# Substitutions in a minibinder against an acyltransferase

The target is an acyltransferase from Pseudomonadota: MNLTFDPVGSRFTYGNISLGDNVFIASGAWFSSDRAKIKIGSEVMFGPGVKILGGDHEFKNTEMPMFFAKKNPGKKQADINISNDVWIGANAVILEGVQIGTGSIVGAGSLVAKDVESYSIYAGVPARKIKDRFTAVELAEYKRNLERAGL

The starting minibinder is: SSAIFAKRVSAMQKLDAIMADARASGGKISNDEIRRRAAEAGEALNLPDKSVFEFLTEDTIAWERKNVLGS

Predicted structure:
Amino acid sequence: MNLTFDPVGSRFTYGNISLGDNVFIASGAWFSSDRAKIKIGSEVMFGPGVKILGGDHEFKNTEMPMFFAKKNPGKKQADINISNDVWIGANAVILEGVQIGTGSIVGAGSLVAKDVESYSIYAGVPARKIKDRFTAVELAEYKRNLERAGL
Amino acid sequence: SSAIFAKRVSAMQKLDAIMADARASGGKISNDEIRRRAAEAGEALNLPDKSVFEFLTEDTIAWERKNVLGS
Repeated sequence: MNLTFDPVGSRFTYGNISLGDNVFIASGAWFSSDRAKIKIGSEVMFGPGVKILGGDHEFKNTEMPMFFAKKNPGKKQADINISNDVWIGANAVILEGVQIGTGSIVGAGSLVAKDVESYSIYAGVPARKIKDRFTAVELAEYKRNLERAGL
Repeated sequence: SSAIFAKRVSAMQKLDAIMADARASGGKISNDEIRRRAAEAGEALNLPDKSVFEFLTEDTIAWERKNVLGS
């Protein structure tokens, strides 16, 4: 596992984070989760100030609302999964349960509250698909090149 | 693969440094100068997907101007 990170101003809930190979995390990262796992694949880059928030929703609901608000009903899974070949722009925020597909790009300052499709570019608050990263022909060629390189 | 990833990391680090310089100048380094420095970095690295790096550069400039540097 090759991990490069700048610890200055960064915070991690290490017990809940798993990483593949070749992960770069710039300064000011805040990857925090007390319940969910944050799973990060290989060939992933995070710009400075990126936050991955696995949520602590039980404390946002006081003792009485917590009793009635058992879980976040809008999400099927709590774990945050970031696949391979992903580039996350500076100051993006990734919320609980988000699945970020292989080969995707997230623009700076984006609020990612929903899944990001593979080989797509997402940006904004809330983040939405801007475009495909590749045409179909380009994608096929890219995948062949990755296979020839052993990726 | 590792070589491409290393180039992408170097490009990201150079963009971060350019934006740090812009912040240190009080936002006086123009967007055109930021673009020029980023393009120079991408060329020096022989970065294979310059269009993605150009997108991220523009997106970073826009965010930094709105939230940190001012217009």

All structures and outcomes are computed rather than measured, with each effect drawn from a comparison of predicted interfaces.

## Asp16Glu and Leu56Asn

Binder Asp16 rests against target Pro48, and binder Leu56 against target Trp87 and Ile105. What happens when the first lengthens and the second turns polar?

Result: The mutant greatly underperforms the starting design in silico and cannot be placed reliably. Asparagine probably suits the hydrophobic patch poorly, though Asp16Glu may contribute.

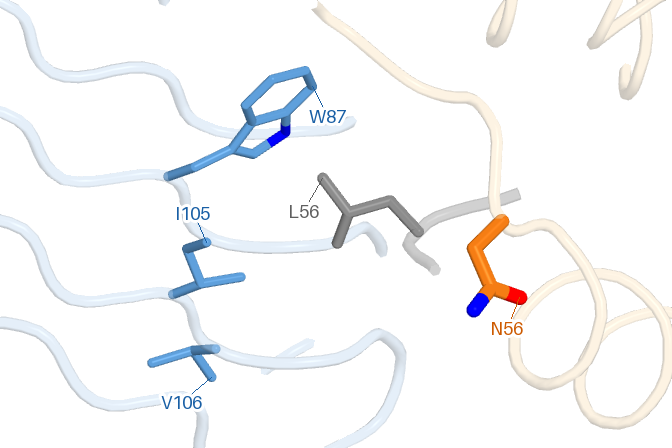
Leu56Asn overlaid on the earlier pose, with the old side chain gray, the new one orange and target Trp87, Ile105 and Val106 blue. Here and below, any dashes link polar atoms that lie close in one sampled model; the discussion ignores those that don't recur across predictions.

## Phe5His, Phe53Leu, Phe55Tyr and Asp59Lys

The binder's three phenylalanines touch target residues including Met45, Trp87 and Ile121, respectively, while its Asp59 hydrogen-bonds to the target's Ala108 backbone. Can all four change together?

Result: The set is predicted to impair binding severely, leaving no dependable pose. More polar rings may weaken hydrophobic packing.

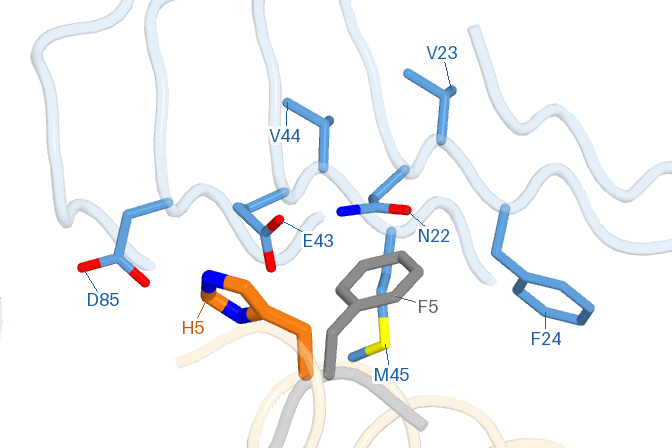
Phe5His overlaid on the earlier pose, near target Val23, Val44 and Met45.

## Phe5Tyr, Arg8Lys, Leu56Tyr and Thr60Ile

Binder Phe5 contacts target Met45, and binder Arg8 pairs with target Asp85. The binder's Leu56 meets target Trp87, while its Thr60 grazes target Ala108. How does this mostly bulkier set fare?

Result: This mutant is expected to be a far weaker binder, and its placement is uncertain. Crowding by tyrosine at position 56 is one possible cause.

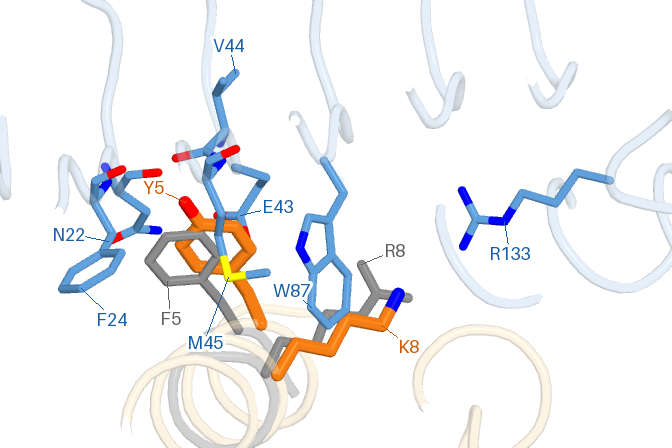
Phe5Tyr and Arg8Lys overlaid on the earlier pose, near target Met45 and Trp87.

## Ser1Phe, Ser2Asp, Gln13Ser and Asp59Glu

The binder's two serines hardly reach the target. Its Gln13 touches target Phe24, and its Asp59 bonds to target Ala108. What does replacing them do?

Result: Predicted binding is essentially unchanged, so the starting design stays. Binder Phe1 meets target Ala149 and binder Asp2 hydrogen-bonds to target Asn22, but the bond to Ala108 disappears and binder Ser13 only brushes target Phe24. Gains and losses may cancel.

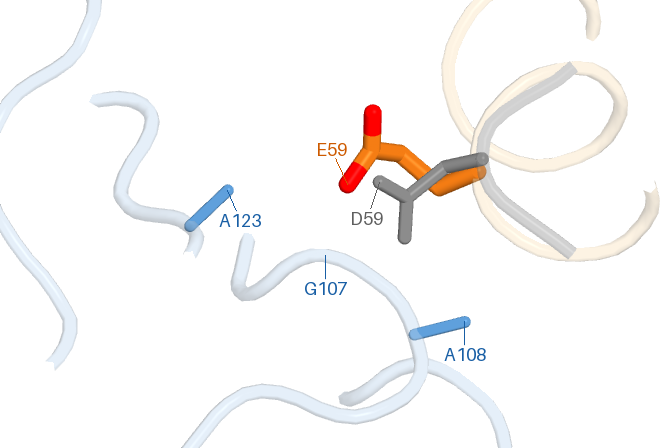
Asp59Glu beside target Gly107, Ala108 and Ala123.

## Ser2Gly, Ser51Glu, Leu56Met and Asp59Ser

Binder Ser2 and Ser51 make little or no contact. The binder's Leu56 lies on target Trp87 and Ile105, and its Asp59 on target Gly107 and Ala108. What follows from changing all four?

Result: The mutant far outperforms the start in silico and becomes the best design so far, carrying all four substitutions forward. Binder Met56 spans target Trp87, Gly89 and Gly107, binder Ser59 keeps the backbone hydrogen bond, and binder Phe55 gains target Ile105 and Gly107. Flexible methionine and small serine may fit this glycine-rich surface more closely, though neither is tested alone.

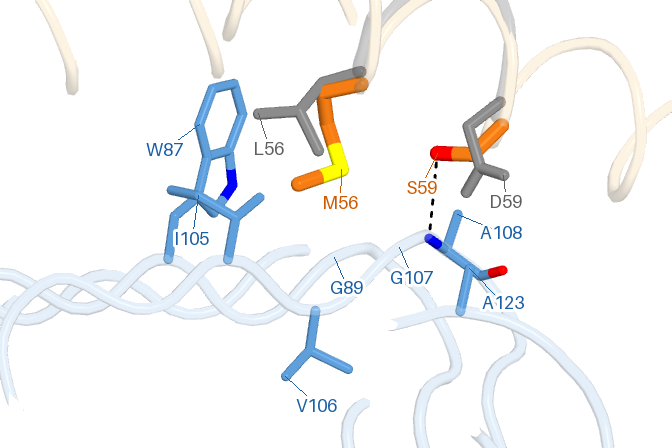
Leu56Met and Asp59Ser beside target Trp87, Gly89, Gly107 and Ala108.

## Gly2Val, Phe5Tyr, Arg8Glu and Asp16Ala

Binder Gly2 skims target Asn22, while binder Phe5, Arg8 and Asp16 meet target Met45, Asp85 and Pro48, respectively. How does a set that reverses a charge perform?

Result: Much weaker binding is expected, with no trustworthy pose. Glutamate probably replaces the salt bridge to target Asp85 with repulsion.

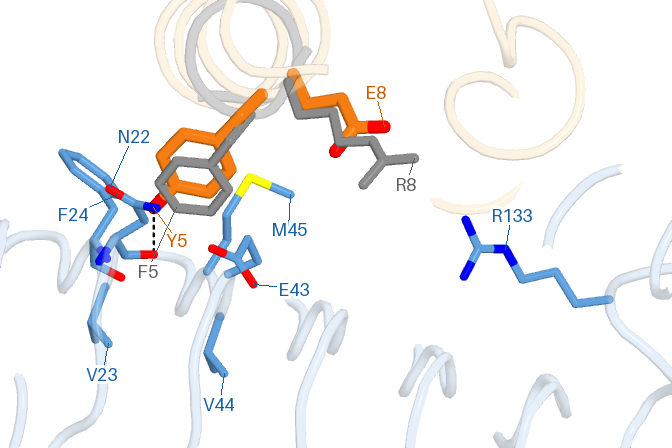
Phe5Tyr and Arg8Glu near target Glu43, Met45 and Arg133.

## Phe5Trp, Arg8Lys, Val9Gln and Asp16Asn

Binder Phe5 covers target residues 22–24 and 43–45. Binder Arg8, Val9 and Asp16 meet target Asp85, Phe24 and Pro48, respectively. Do these substitutions shift the prediction?

Result: The mutant roughly matches the best design so far in silico and is not kept. Tryptophan covers the same patch, lysine retains the salt bridge, and glutamine adds a hydrogen bond to target Thr4. Preserving a hydrophobic ring and a positive charge may explain the tolerance.

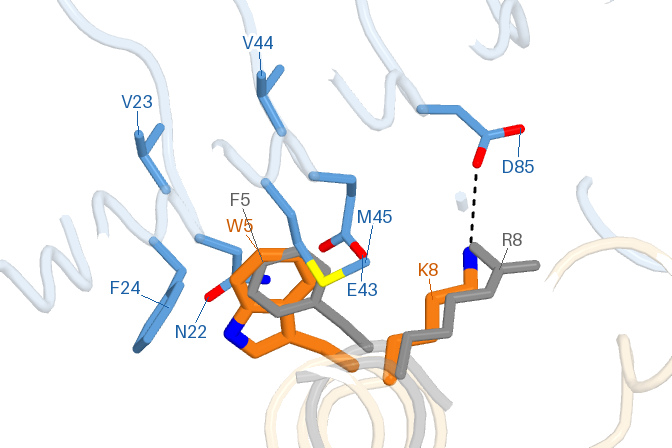
Phe5Trp and Arg8Lys beside target Phe24, Met45 and Asp85.

## Asp16Val, Val52Trp, Phe55Leu and Thr60Leu

Binder Val52 and Phe55 share target Ile105. The binder's Asp16 touches target Pro48, and its Thr60 skirts target Ala108. What do four hydrophobic replacements bring?

Result: They are predicted to impair binding greatly, and the pose is unresolved. Tryptophan may be too large for valine's space, while leucine may cover less than phenylalanine.

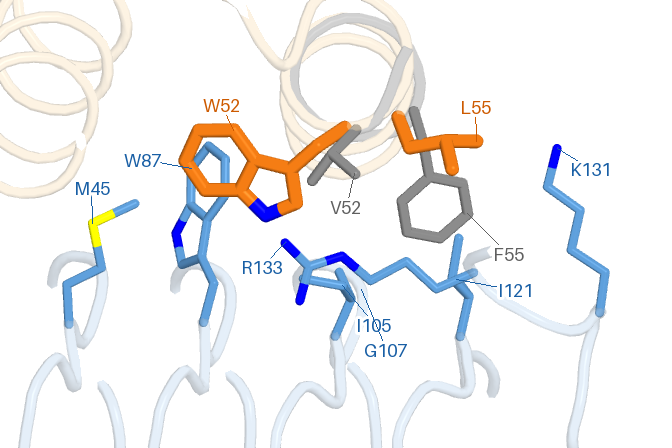
Val52Trp and Phe55Leu overlaid on the earlier pose, near target Trp87, Ile105 and Ile121.

## Ser1Thr, Val9Gln, Met12Lys and Asp16Gln

Binder Met12 nestles among target Phe24, Met45, Phe46, Gly47 and Trp87. Binder Ser1 is peripheral, and binder Val9 and Asp16 touch target Phe24 and Pro48. How do polar replacements fare?

Result: The mutant underperforms badly in silico, without a reliable pose. Burying lysine's charge is a likely cause, especially as Val9Gln is tolerated in an earlier combination.

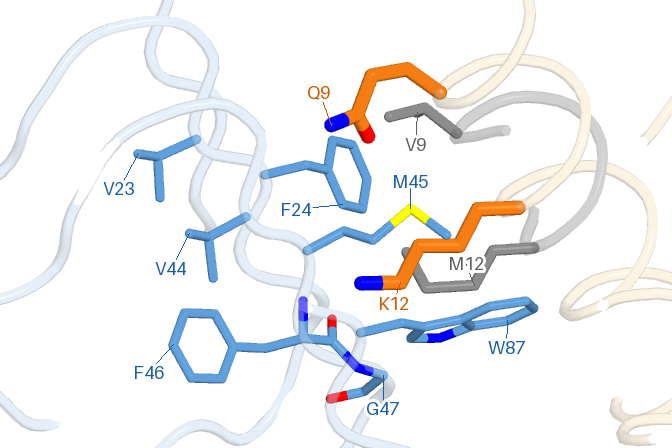
Met12Lys and Val9Gln overlaid on the earlier pose, near target Phe24, Met45 and Trp87.

## Phe5Val, Asp49Pro, Phe55Leu and Met56Leu

Binder Asp49 forms a salt bridge with target Arg133, while binder Phe5, Phe55 and Met56 touch target Met45, Ile121 and Trp87, respectively. What if all four become aliphatic?

Result: A far weaker binder is expected, with no clear placement. Losing two rings and a salt bridge plausibly matters more than restoring the starting leucine.

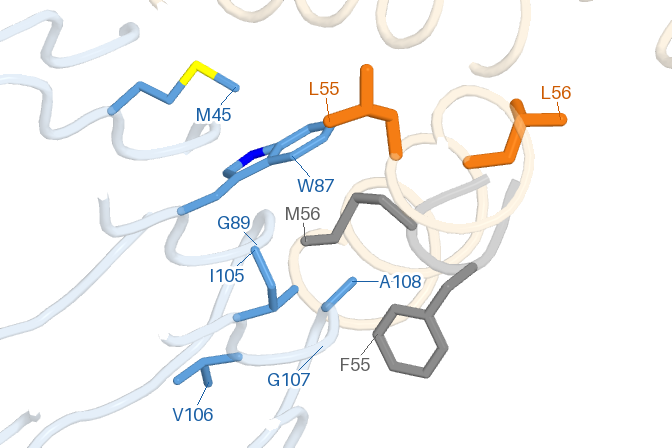
Met56Leu and Phe55Leu overlaid on the earlier pose, near target Trp87, Ile105 and Gly107.

## Val9Phe and Phe55Tyr

Binder Val9 leans on target Phe24, and binder Phe55 on target Ile105, Gly107 and Ile121. What does enlarging both do?

Result: The pair is predicted to impair binding sharply, leaving the contacts uncertain. The new ring may crowd target Phe24, or tyrosine's hydroxyl may lack a partner.

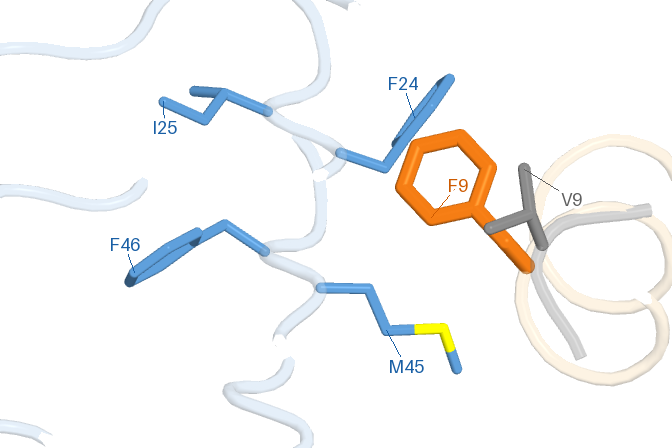
Val9Phe overlaid on the earlier pose, near target Phe24 and Met45.

## Ser1Gly, Met12Ala, Met56Phe and Thr60Ile

Both binder methionines contact target Trp87, while binder Ser1 and Thr60 sit at the fringe. How does reshaping these positions play out?

Result: In silico, the mutant underperforms by a wide margin and has no settled pose. Alanine probably leaves a gap, and rigid phenylalanine may not follow the surface as methionine does.

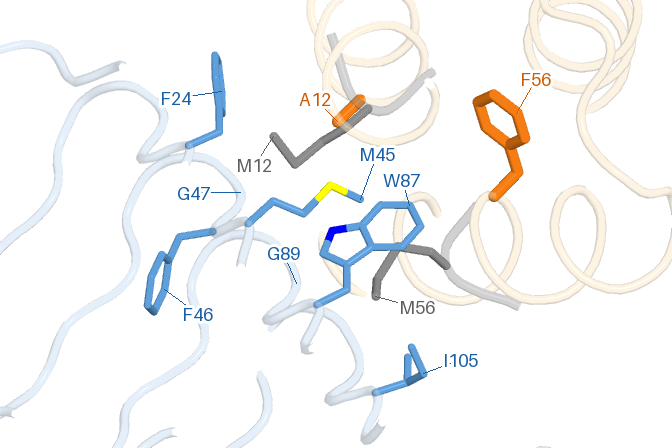
Met12Ala and Met56Phe overlaid on the earlier pose, near target Met45, Trp87 and Gly89.

## Ser10Asp and Trp63Tyr

Binder Ser10 has no lasting contact, while binder Trp63 lies against target Asn91, Ala108 and Gly109. What comes of an added charge and a smaller ring?

Result: The pair is predicted to improve binding, and both substitutions join the best design so far. Binder Tyr63 keeps the same partners and binder Asp10 gains none, so the contacts do not explain the improvement.

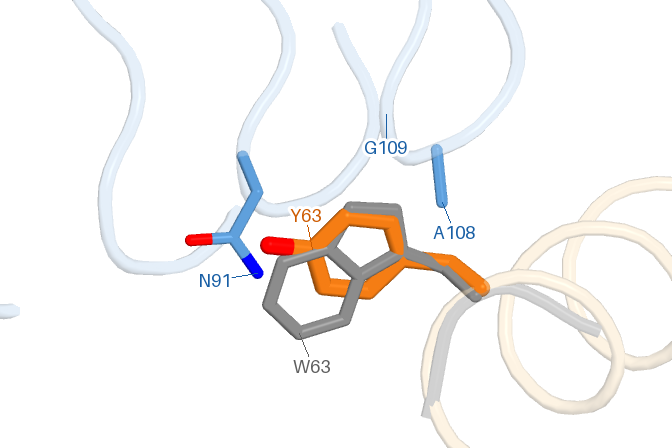
Trp63Tyr beside target Asn91, Ala108 and Gly109.

## Val9Ala and Asp16Asn

Binder Val9 and Asp16 touch target Phe24 and Pro48, respectively. Does trimming one and neutralizing the other matter?

Result: The mutant is expected to bind much more weakly, and its pose is doubtful. Alanine may be too short to reach target Phe24, though the lost charge could also count.

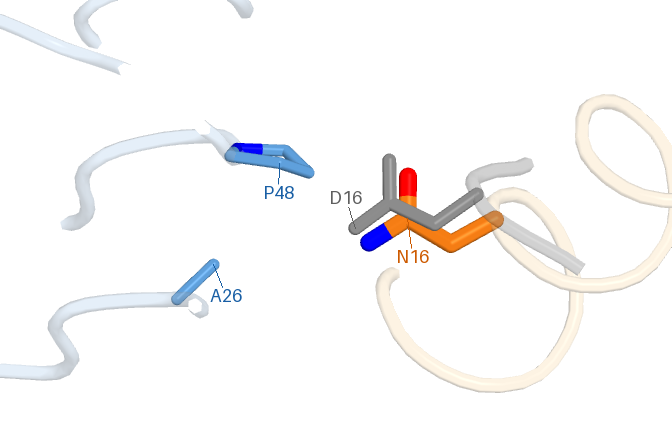
Asp16Asn overlaid on the earlier pose, near target Ala26 and Pro48.

## Asp16Asn and Thr60Glu

Binder Asp16 adjoins target Pro48, and binder Thr60 lightly touches target Ala108. What if the negative charge moves from one site to the other?

Result: Predicted binding is heavily impaired, with no credible pose. Glutamate may fit poorly here. Asp16Asn, although tolerated in one combination, also remains a suspect.

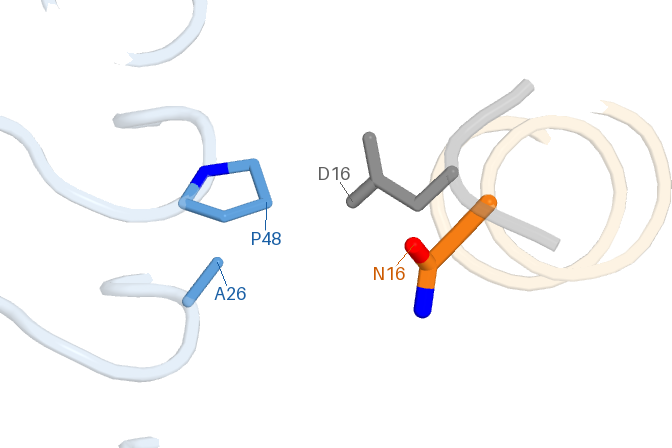
Asp16Asn on the earlier pose, with target Ala26 and Pro48.

## Arg8Gln and Met56His

Binder Arg8 pairs with target Asp85, and binder Met56 lies across target Trp87, Gly89 and Gly107. Can glutamine and histidine take their places?

Result: The mutant greatly underperforms in silico and cannot be positioned with confidence. Losing the salt bridge and putting a polar ring against target Trp87 may both contribute.

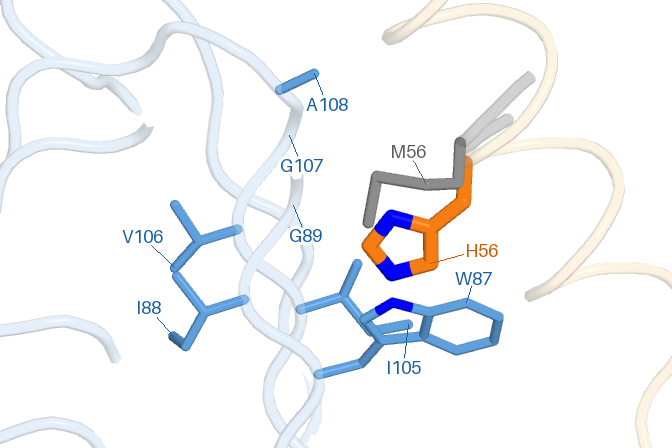
Met56His near target Trp87, Gly89 and Gly107.

## What this target wants from a binder

The overall best design carries Ser2Gly, Ser10Asp, Ser51Glu, Leu56Met, Asp59Ser and Trp63Tyr. It has a confidently modelled interface and is expected to be a far stronger binder than the start.

Its sequence is: SGAIFAKRVDAMQKLDAIMADARASGGKISNDEIRRRAAEAGEALNLPDKEVFEFMTESTIAYERKNVLGS

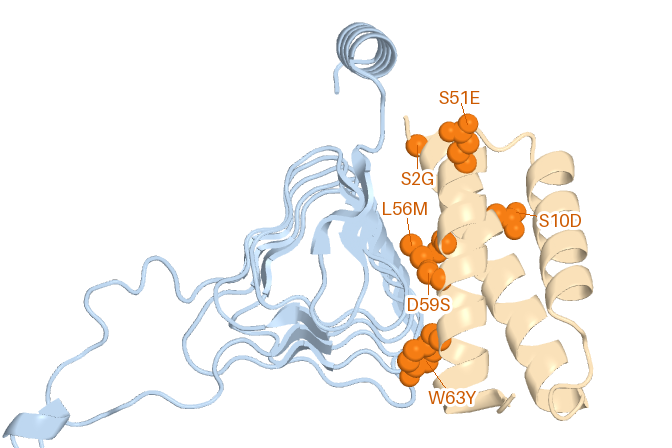
The final complex, with the target pale blue, the binder pale orange and side chains that differ from the start as orange spheres.

On the binder's first helix, the predictions favor a hydrophobic aromatic at position 5, a positive charge at 8 for target Asp85, and methionine at 12 among target Phe24, Met45 and Trp87. A medium-sized side chain suits position 9, and aspartate is the safest choice at 16. The binder's loop residue Asp49 adds a salt bridge to target Arg133.

On the third helix, they favor compact Val52, aromatic Phe53 and Phe55, and flexible Met56 over the surface around target Trp87 and Ile105. A small hydrogen-bonding serine at binder position 59 and tyrosine at 63 suit the area around target Ala108.

The predictions argue against charging or shrinking binder position 12, removing the positive charge at 8, replacing Phe55, or putting polar or aromatic residues at 56. Every mutant combines substitutions, so these single-position preferences remain inferences.